The target is a DUF4865 domain-containing protein from Erwiniaceae, and the sequence used here may be a single domain of it. Its binding site spans a helix, neighbouring strands and several loops. All structures and binding effects described here come from computation, and none has been measured.

Target sequence: MIAMQYRFRLPVDYDMSIITTRILENGHQFDNVPGLLLKVWCYSESNDPFCTDEPLYAPFYLWQDCSSMASFLTGGGFRRLMQDFGRPAIDSWLVQDFQPAAELVQSVFARRIITPVLPKADLAQCRHASETVAESTTQIVAWDVQRWRQLNFQLSPQPFTDDDSAERYRVGHLSISHHMTP

Starting binder, a 73-residue minibinder: MRFFDDDDDDDDEIAESLIKLMAALILNQPPDSAARINFEYLIKKLKQAKSKAALEYLISEASRAIRRYLRNR

A model of the two together, with the target as the first chain:
């Protein structure tokens, strides 16, 4: 499995209803994308008490394999994204652990925690999250082995209220593969 | 719901009802509770919505937030 995320930092006064309308109108079109396990339609706005205090559009994808991700990137959906927002830098992560909560489909908050993997770290331990989370929280643990960083991407039906440095989002829509839903 | 005839009166009435319900739900919440903070934010956003699309999204978001709150009471 491969995690993919791109992030658009939008102008301070950007009309975020453009983003939420895009999510509302297009979210269901991703229910049957080949090899897409999960798409998290992340955004943030200024003055949102539970999110990063800036306009962001930052969709997060969980792909079954590299071929599925490449097929999407060469397809019309990503071409339209590039026409609308320009070509983004794309973060790619080698997924090590995926712990879906029973409440995954009800998740409306997300956060992105990135920590360094130090040179002397036990890599076997770095395959898993180091902290316990609420039972309603879904976790995706992944590696950037080019820069030696661990991603812990989390989804929750409840706001994240801890004082941390994570990038935090609202989830406007959650596209889940039919093969993943119970 | 679709608004091809686009009478915003129904959405305005739904938004006002959701605002009143969220305001009632937080009366007994501490000022620092996550539920109160989220509902106060959603009330503000509903009052400030300037387009049909923004209002439609916020109605859906507020409805989901109320449902989660009542389930987890």
């Amino acid at each position: 499995m491969i995690a993919m995320q791109y992030r658009f930092r939008l102008p301070v006064d950007y009309d975020m209803s453009i983003i939420t309308t895009r999510i509302l109108e297009n979210g269901h079109q991703f229910d049957n994308v080949p090899g897409l396990l999960l798409k998290v339609w992340c955004y943030s706005e200024s003055n949102d008490p539970f999110c990063t205090d800036e306009p962001l559009y930052a969709p997060f994808y969980l792909w079954q394999d590299c071929s599925s991700m490449a097929s999407f990137l060469t397809g019309g959906g990503f071409r339209r994204l590039m026409q609308d927002f320009g070509r983004p830098a794309i973060d790619s992560w080698l997924v090590q652990d995926f712990q879906p909560a029973a409440e995954l489909v009800q998740s409306v908050f997300a956060r992105r925690i990135i920590t360094p993997v130090l040179p002397k770290a036990d890599l076997a331990q770095c395959r898993h999250a180091s902290e316990t989370v609420a039972e309603s929280t879904t976790q995706i643990v992944a590696w950037d082995v080019q820069r030696w960083r661990q991603l812990n991407f989390q989804l929750s039906p409840q706001p994240f209220t801890d004082d941390d440095s994570a990038e935090r989002y609202r989830v406007g829509h959650l596209s889940i593969s039919h093969h993943m839903t119970p | 719901m679709r608004f091809f005839d686009d009478d915003d009166d129904d959405d305005d009435e739904i938004a006002e009802s959701l605002i009143k319900l969220m305001a009632a739900l937080i009366l007994n919440q501490p000022p620092d509770s996550a539920a109160r903070i989220n509902f106060e934010y959603l009330i503000k956003k509903l009052k400030q919505a300037k387009s049909k699309a923004a209002l439609e999204y916020l109605i859906s978001e507020a409805s989901r937030a109320i449902r989660r709150y009542l389930r987890n009471r």

The binder's second helix lies against the target loop carrying Asp48, Pro49 and Phe50. Its third helix runs from target Thr20 and Thr21, past Tyr43 and Gly172, to Val108 and Pro157. Both helices reach target Arg170. This design is the first baseline, and each candidate is built on and compared with the best design so far.

The first substitution is binder Ile37 to Met, where the isoleucine rests against target Pro49 and Phe50. My prediction is that it weakens binding, so the baseline stands. The candidate cannot be placed reliably on the target. Methionine is also hydrophobic, but its flexible, unbranched chain may fit these rings less snugly.

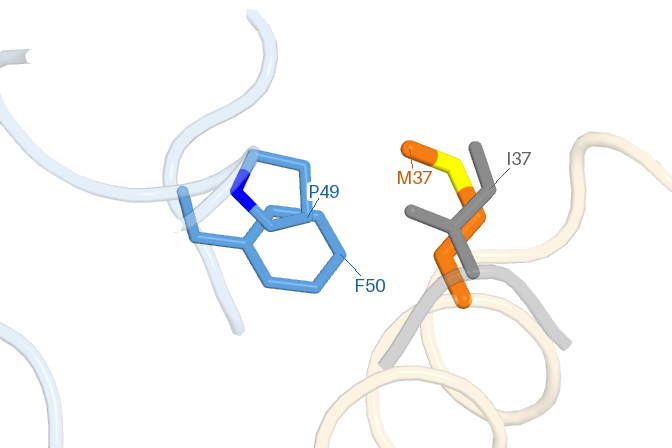
Ile37 to Met beside target Pro49 and Phe50, with the old side chain gray, the new one orange and target residues blue. In every panel, a dashed line is a polar contact in that particular model; the description keeps to bonds found in a majority of the models.

The next candidate combines Ala34 to Phe with Tyr41 to Arg. The alanine touches target Phe50, and the tyrosine lies against Asp48, Pro49 and Arg170. This binder is predicted to bind much more weakly than the baseline and is set aside. Its position on the target is uncertain. Phenylalanine could crowd Phe50, and arginine could repel Arg170, but the two effects cannot be separated.

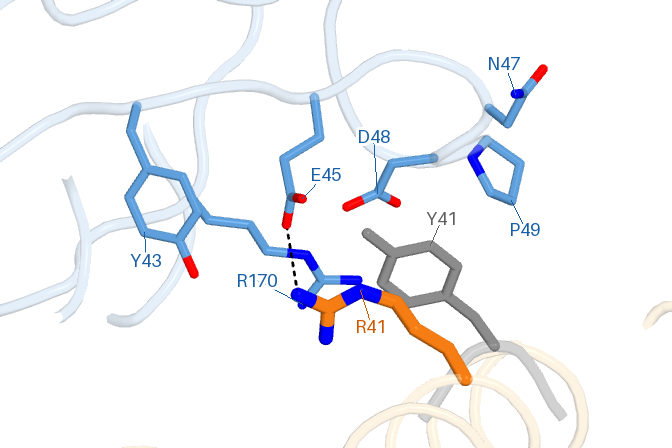
Tyr41 to Arg among target residues including Asp48, Pro49 and Arg170.

Ala34 to Ile, again at the Phe50 contact, is paired with Glu61 to Lys, whose glutamate forms a salt bridge with target Arg170. The computed call is binding greatly weakened, and neither is kept. No dependable complex emerges. Putting a positive charge near Arg170 is a plausible cause, though the bulkier isoleucine may contribute.

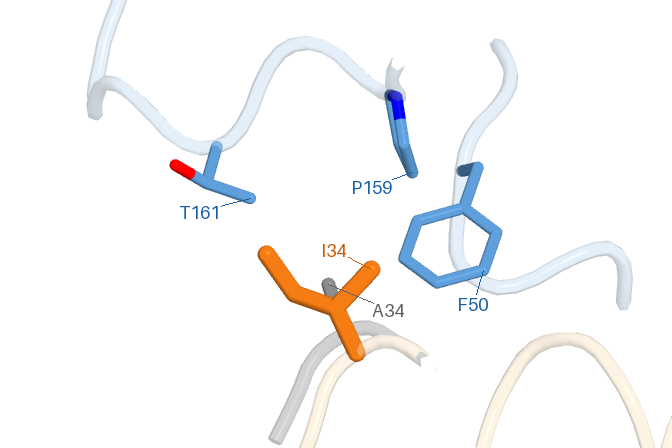
Ala34 to Ile near target Phe50, Pro159 and Thr161.

Tyr57 to Phe removes the hydroxyl from a ring that contacts target Thr20, Tyr43 and Gly172 and hydrogen-bonds to Tyr43. With this substitution, the target is expected to find the binder a tighter partner, and the candidate becomes the baseline. Phe57 keeps the packing and adds target Ile23, while binder Glu61 now hydrogen-bonds to Tyr43. The pocket seems to suit a wholly nonpolar ring, with Tyr43 able to find another polar partner.

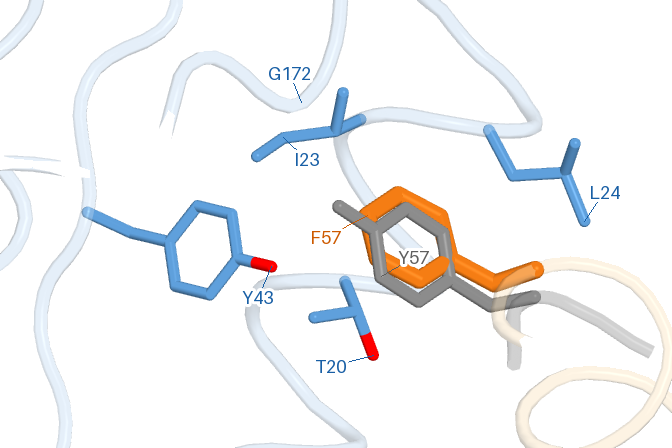
Tyr57 to Phe among target Thr20, Ile23, Leu24, Tyr43 and Gly172.

Phe57 to Leu puts a smaller aliphatic side chain where the ring meets target Thr20, Ile23, Tyr43 and Gly172. I predict that it weakens binding sharply, so Phe57 stays. No trustworthy binding geometry is found. Leucine probably lacks the reach and flat face to cover this patch.

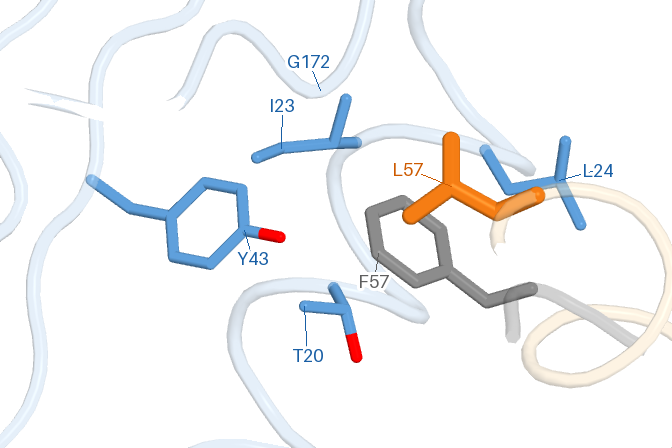
Phe57 to Leu among target Thr20, Ile23, Leu24, Tyr43 and Gly172.

Ala53 to Ile comes together with Glu56 to Arg. The alanine sits against target Thr21, and the glutamate only grazes Leu24. The candidate is modelled as binding far more weakly than the baseline and is dropped. Its placement is unresolved. Isoleucine branches close to the backbone and might jam against Thr21, but the charge reversal at position 56 could equally be responsible.

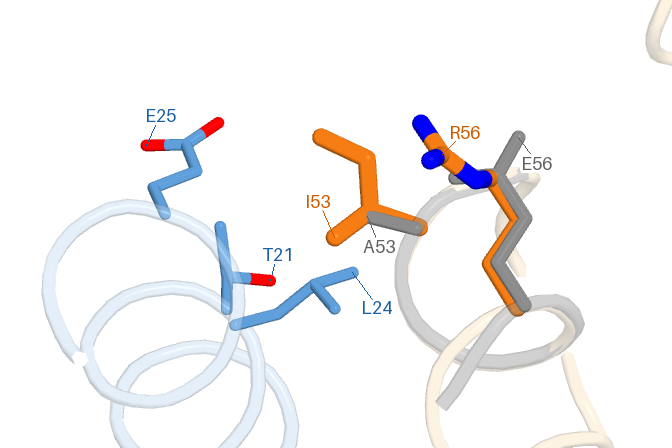
Ala53 to Ile and Glu56 to Arg near target Thr21, Leu24 and Glu25.

Ala34 to Thr, made alone, places a small polar group at the contact with target Phe50. Predicted binding is essentially unchanged, and the baseline keeps its alanine. Threonine touches Phe50 just as alanine does. There appears to be room for a little extra bulk, although the hydroxyl finds no partner on the target.

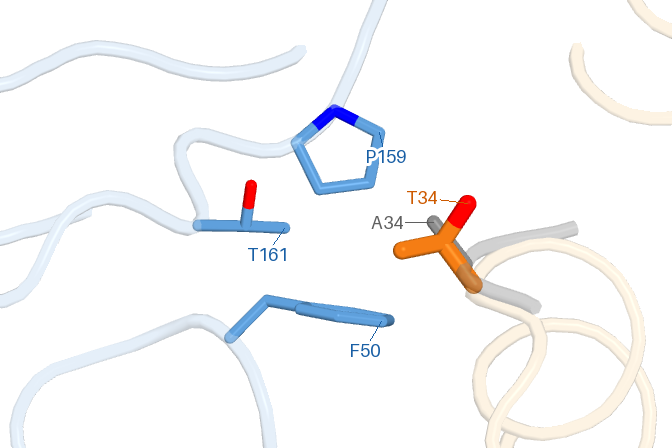
Ala34 to Thr near target Phe50, Pro159 and Thr161.

Asn38 to Gly is combined with Tyr41 to Leu. The asparagine leans on target Phe50 and hydrogen-bonds to Arg170, while the tyrosine covers Asp48, Pro49 and Arg170. The target is expected to find this a much looser partner, and both are discarded. The complex cannot be modelled with confidence. Losing the amide, losing the ring and loosening the helix with glycine are all possible causes.

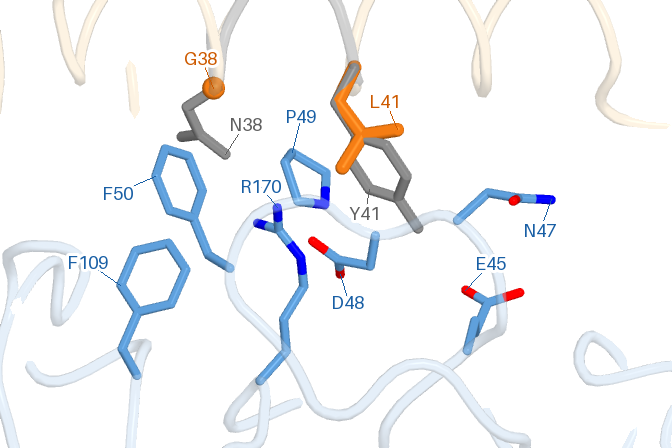
Tyr41 to Leu and Asn38 to Gly, overlaid on the baseline's pose, near target Asp48, Pro49, Phe50 and Arg170.

Asn38 to Gln lengthens by one carbon the amide side chain that meets target Phe50 and Arg170. My prediction is a large loss of binding, so Asn38 remains. The candidate settles into no reliable position. Since the functional group is the same, the exact reach of asparagine probably matters.

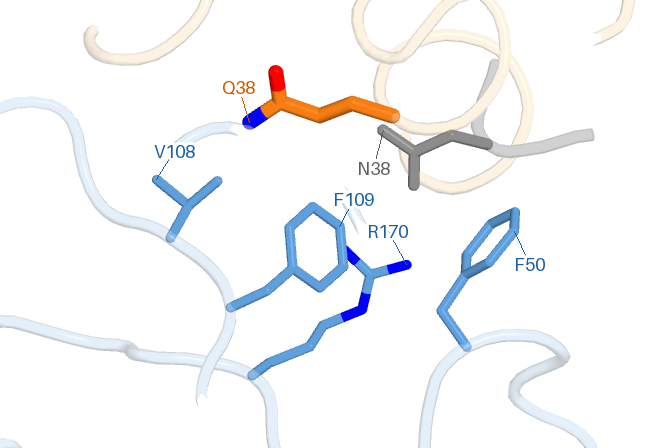
Asn38 to Gln near target Phe50, Val108, Phe109 and Arg170.

Leu42 to Asn replaces a hydrophobic residue that only brushes target Arg170. This binder is computed to bind much more weakly than the baseline and is not carried forward. Asn42 makes no lasting contact with the target. So marginal a lost contact hardly explains the drop, and the leucine may instead support the binder's own fold.

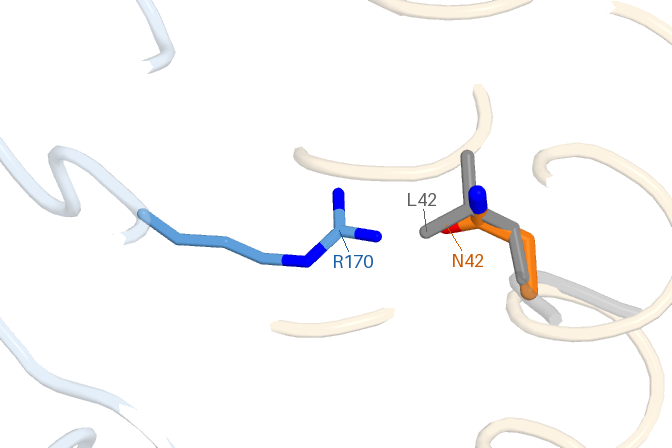
Leu42 to Asn near target Arg170.

Phe57 to Met offers a flexible, sulfur-containing chain to the pocket of target Thr20, Ile23, Tyr43 and Gly172. The predicted call is binding greatly weakened, leaving the baseline as it is. The binder's placement is again doubtful. Together with the leucine result, this suggests that the pocket needs an aromatic shape as well as hydrophobicity.

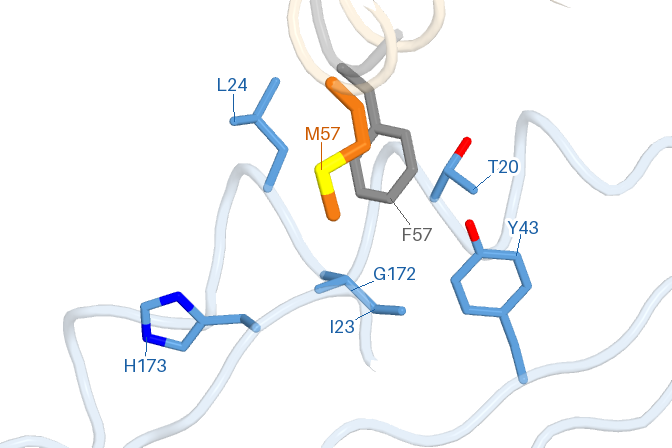
Phe57 to Met among target residues including Thr20, Ile23, Tyr43 and Gly172.

Ala53 to Lys puts a long, positively charged side chain at the contact with target Thr21. The target is expected to find this binder a tighter partner, and it becomes the baseline. Lys53 still rests on Thr21, and binder Glu56 now packs against target Leu24. Lysine's unbranched stem may lie comfortably along the target helix, bringing its charge toward the acidic Glu25, though no salt bridge is seen in this candidate.

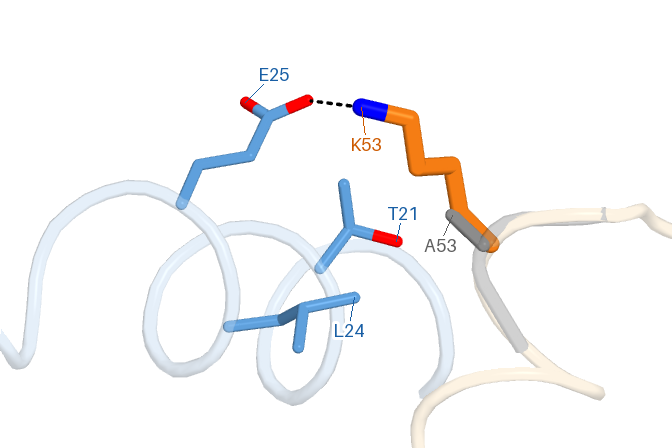
Ala53 to Lys near target Thr21, Leu24 and Glu25.

Asn38 to Asp and Tyr41 to Lys introduce charges where the old residues contact target Phe50 and Arg170, and Asp48, Pro49 and Arg170, respectively. I predict that the pair weakens binding, so it is not retained. The binder adopts a different pose, in which neither new residue stays in touch with the target. The charges look suited to Arg170 and Asp48, but together they apparently cannot replace the original packing.

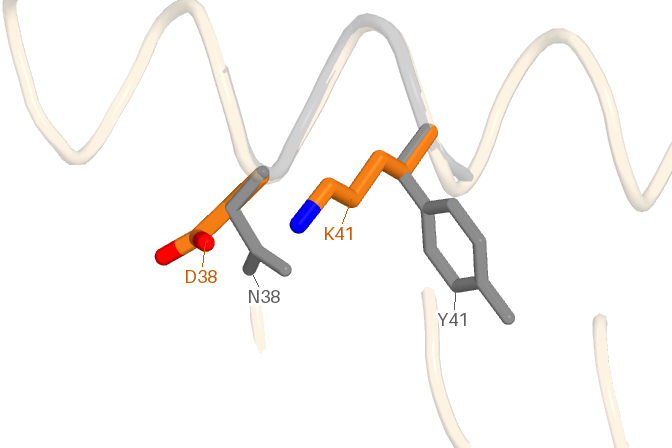
Tyr41 to Lys and Asn38 to Asp, with the baseline overlaid on the candidate's pose and no target residue near enough to draw.

Glu61 to Gln is paired with Arg68 to Asn. In the baseline, the glutamate hydrogen-bonds to target Tyr43 and forms a salt bridge with Arg170. The arginine hydrogen-bonds to the Gln106 backbone and lies against Gln106, Val108 and Pro157. This candidate is predicted to bind far more strongly and becomes the baseline.

Gln61 gives up the glutamate's contacts and hydrogen-bonds to the backbone of target Gly172. Asn68 bonds to the backbones of Gln106 and Pro157 and packs against the proline. Binder Arg64, itself unchanged, gains hydrogen bonds to the backbones of target Ser107, Val171 and Gly172. The neutral amides may suit this exposed backbone and free Arg64 to reach it, but neither substitution can be credited alone.

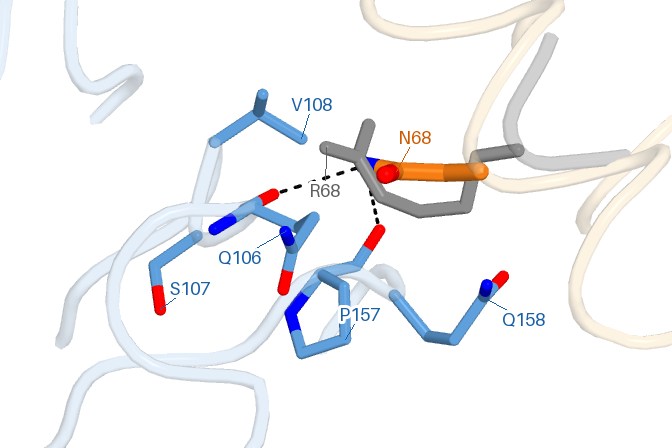
Arg68 to Asn near target Gln106, Ser107, Val108, Pro157 and Gln158.

Leu25 to Phe enlarges a residue in the binder's first helix that has no persistent contact with the target. Computed binding is about the same, so the baseline is retained. Phe25 also stays clear of the target, which probably accounts for the result. Binder Ala34 picks up a contact with target Pro159, without evident benefit.

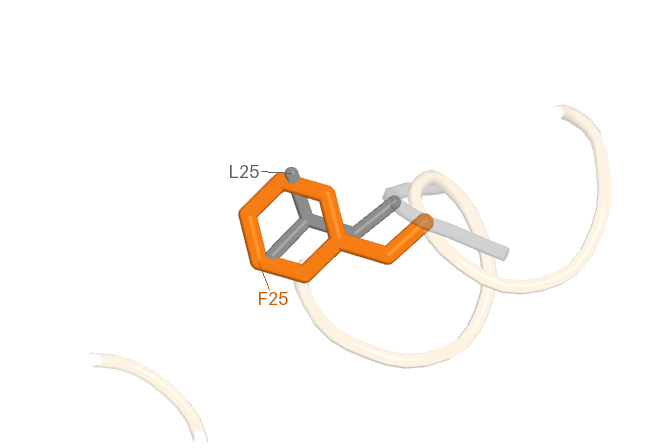
Leu25 to Phe, with no target residue near enough to draw.

The best design overall carries Ala53 to Lys, Tyr57 to Phe, Glu61 to Gln and Arg68 to Asn, all in the third helix. It is predicted to bind far more strongly than the starting binder, with a confidently modelled interface. In this complex Lys53 does form a salt bridge with target Glu25, and binder Arg71 rests against Gln106.

Final binder: MRFFDDDDDDDDEIAESLIKLMAALILNQPPDSAARINFEYLIKKLKQAKSKKALEFLISQASRAIRNYLRNR

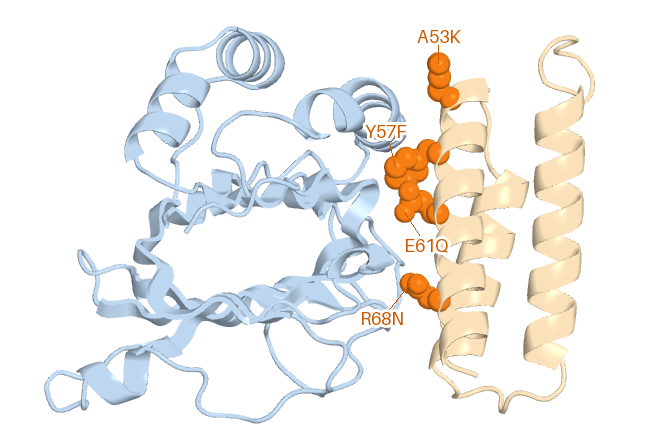
The final complex, with the target pale blue, the binder pale orange and side chains that differ from the start as orange spheres.

On the binder's third helix, the predictions favor phenylalanine at position 57, against target Thr20, Ile23, Tyr43 and Gly172, and lysine at 53, beside Thr21 and Glu25. They also favor Gln61 and Asn68 as a pair, flanking Arg64, so that all three hydrogen-bond to the target's backbone.

On the second helix, the predictions favor keeping Ile37 and Asn38 against the Pro49 and Phe50 loop, along with Leu42 and either alanine or threonine at 34. Tyr41 is worth retaining, although it is only ever replaced alongside another residue. Lys45, never varied, keeps a salt bridge with target Glu45.

The predictions argue against leucine or methionine at 57, methionine at 37, glutamine at 38 and asparagine at 42. Large residues at 34, lysine at 61, and Ile53 with Arg56 also warrant caution, though the evidence comes only from paired substitutions.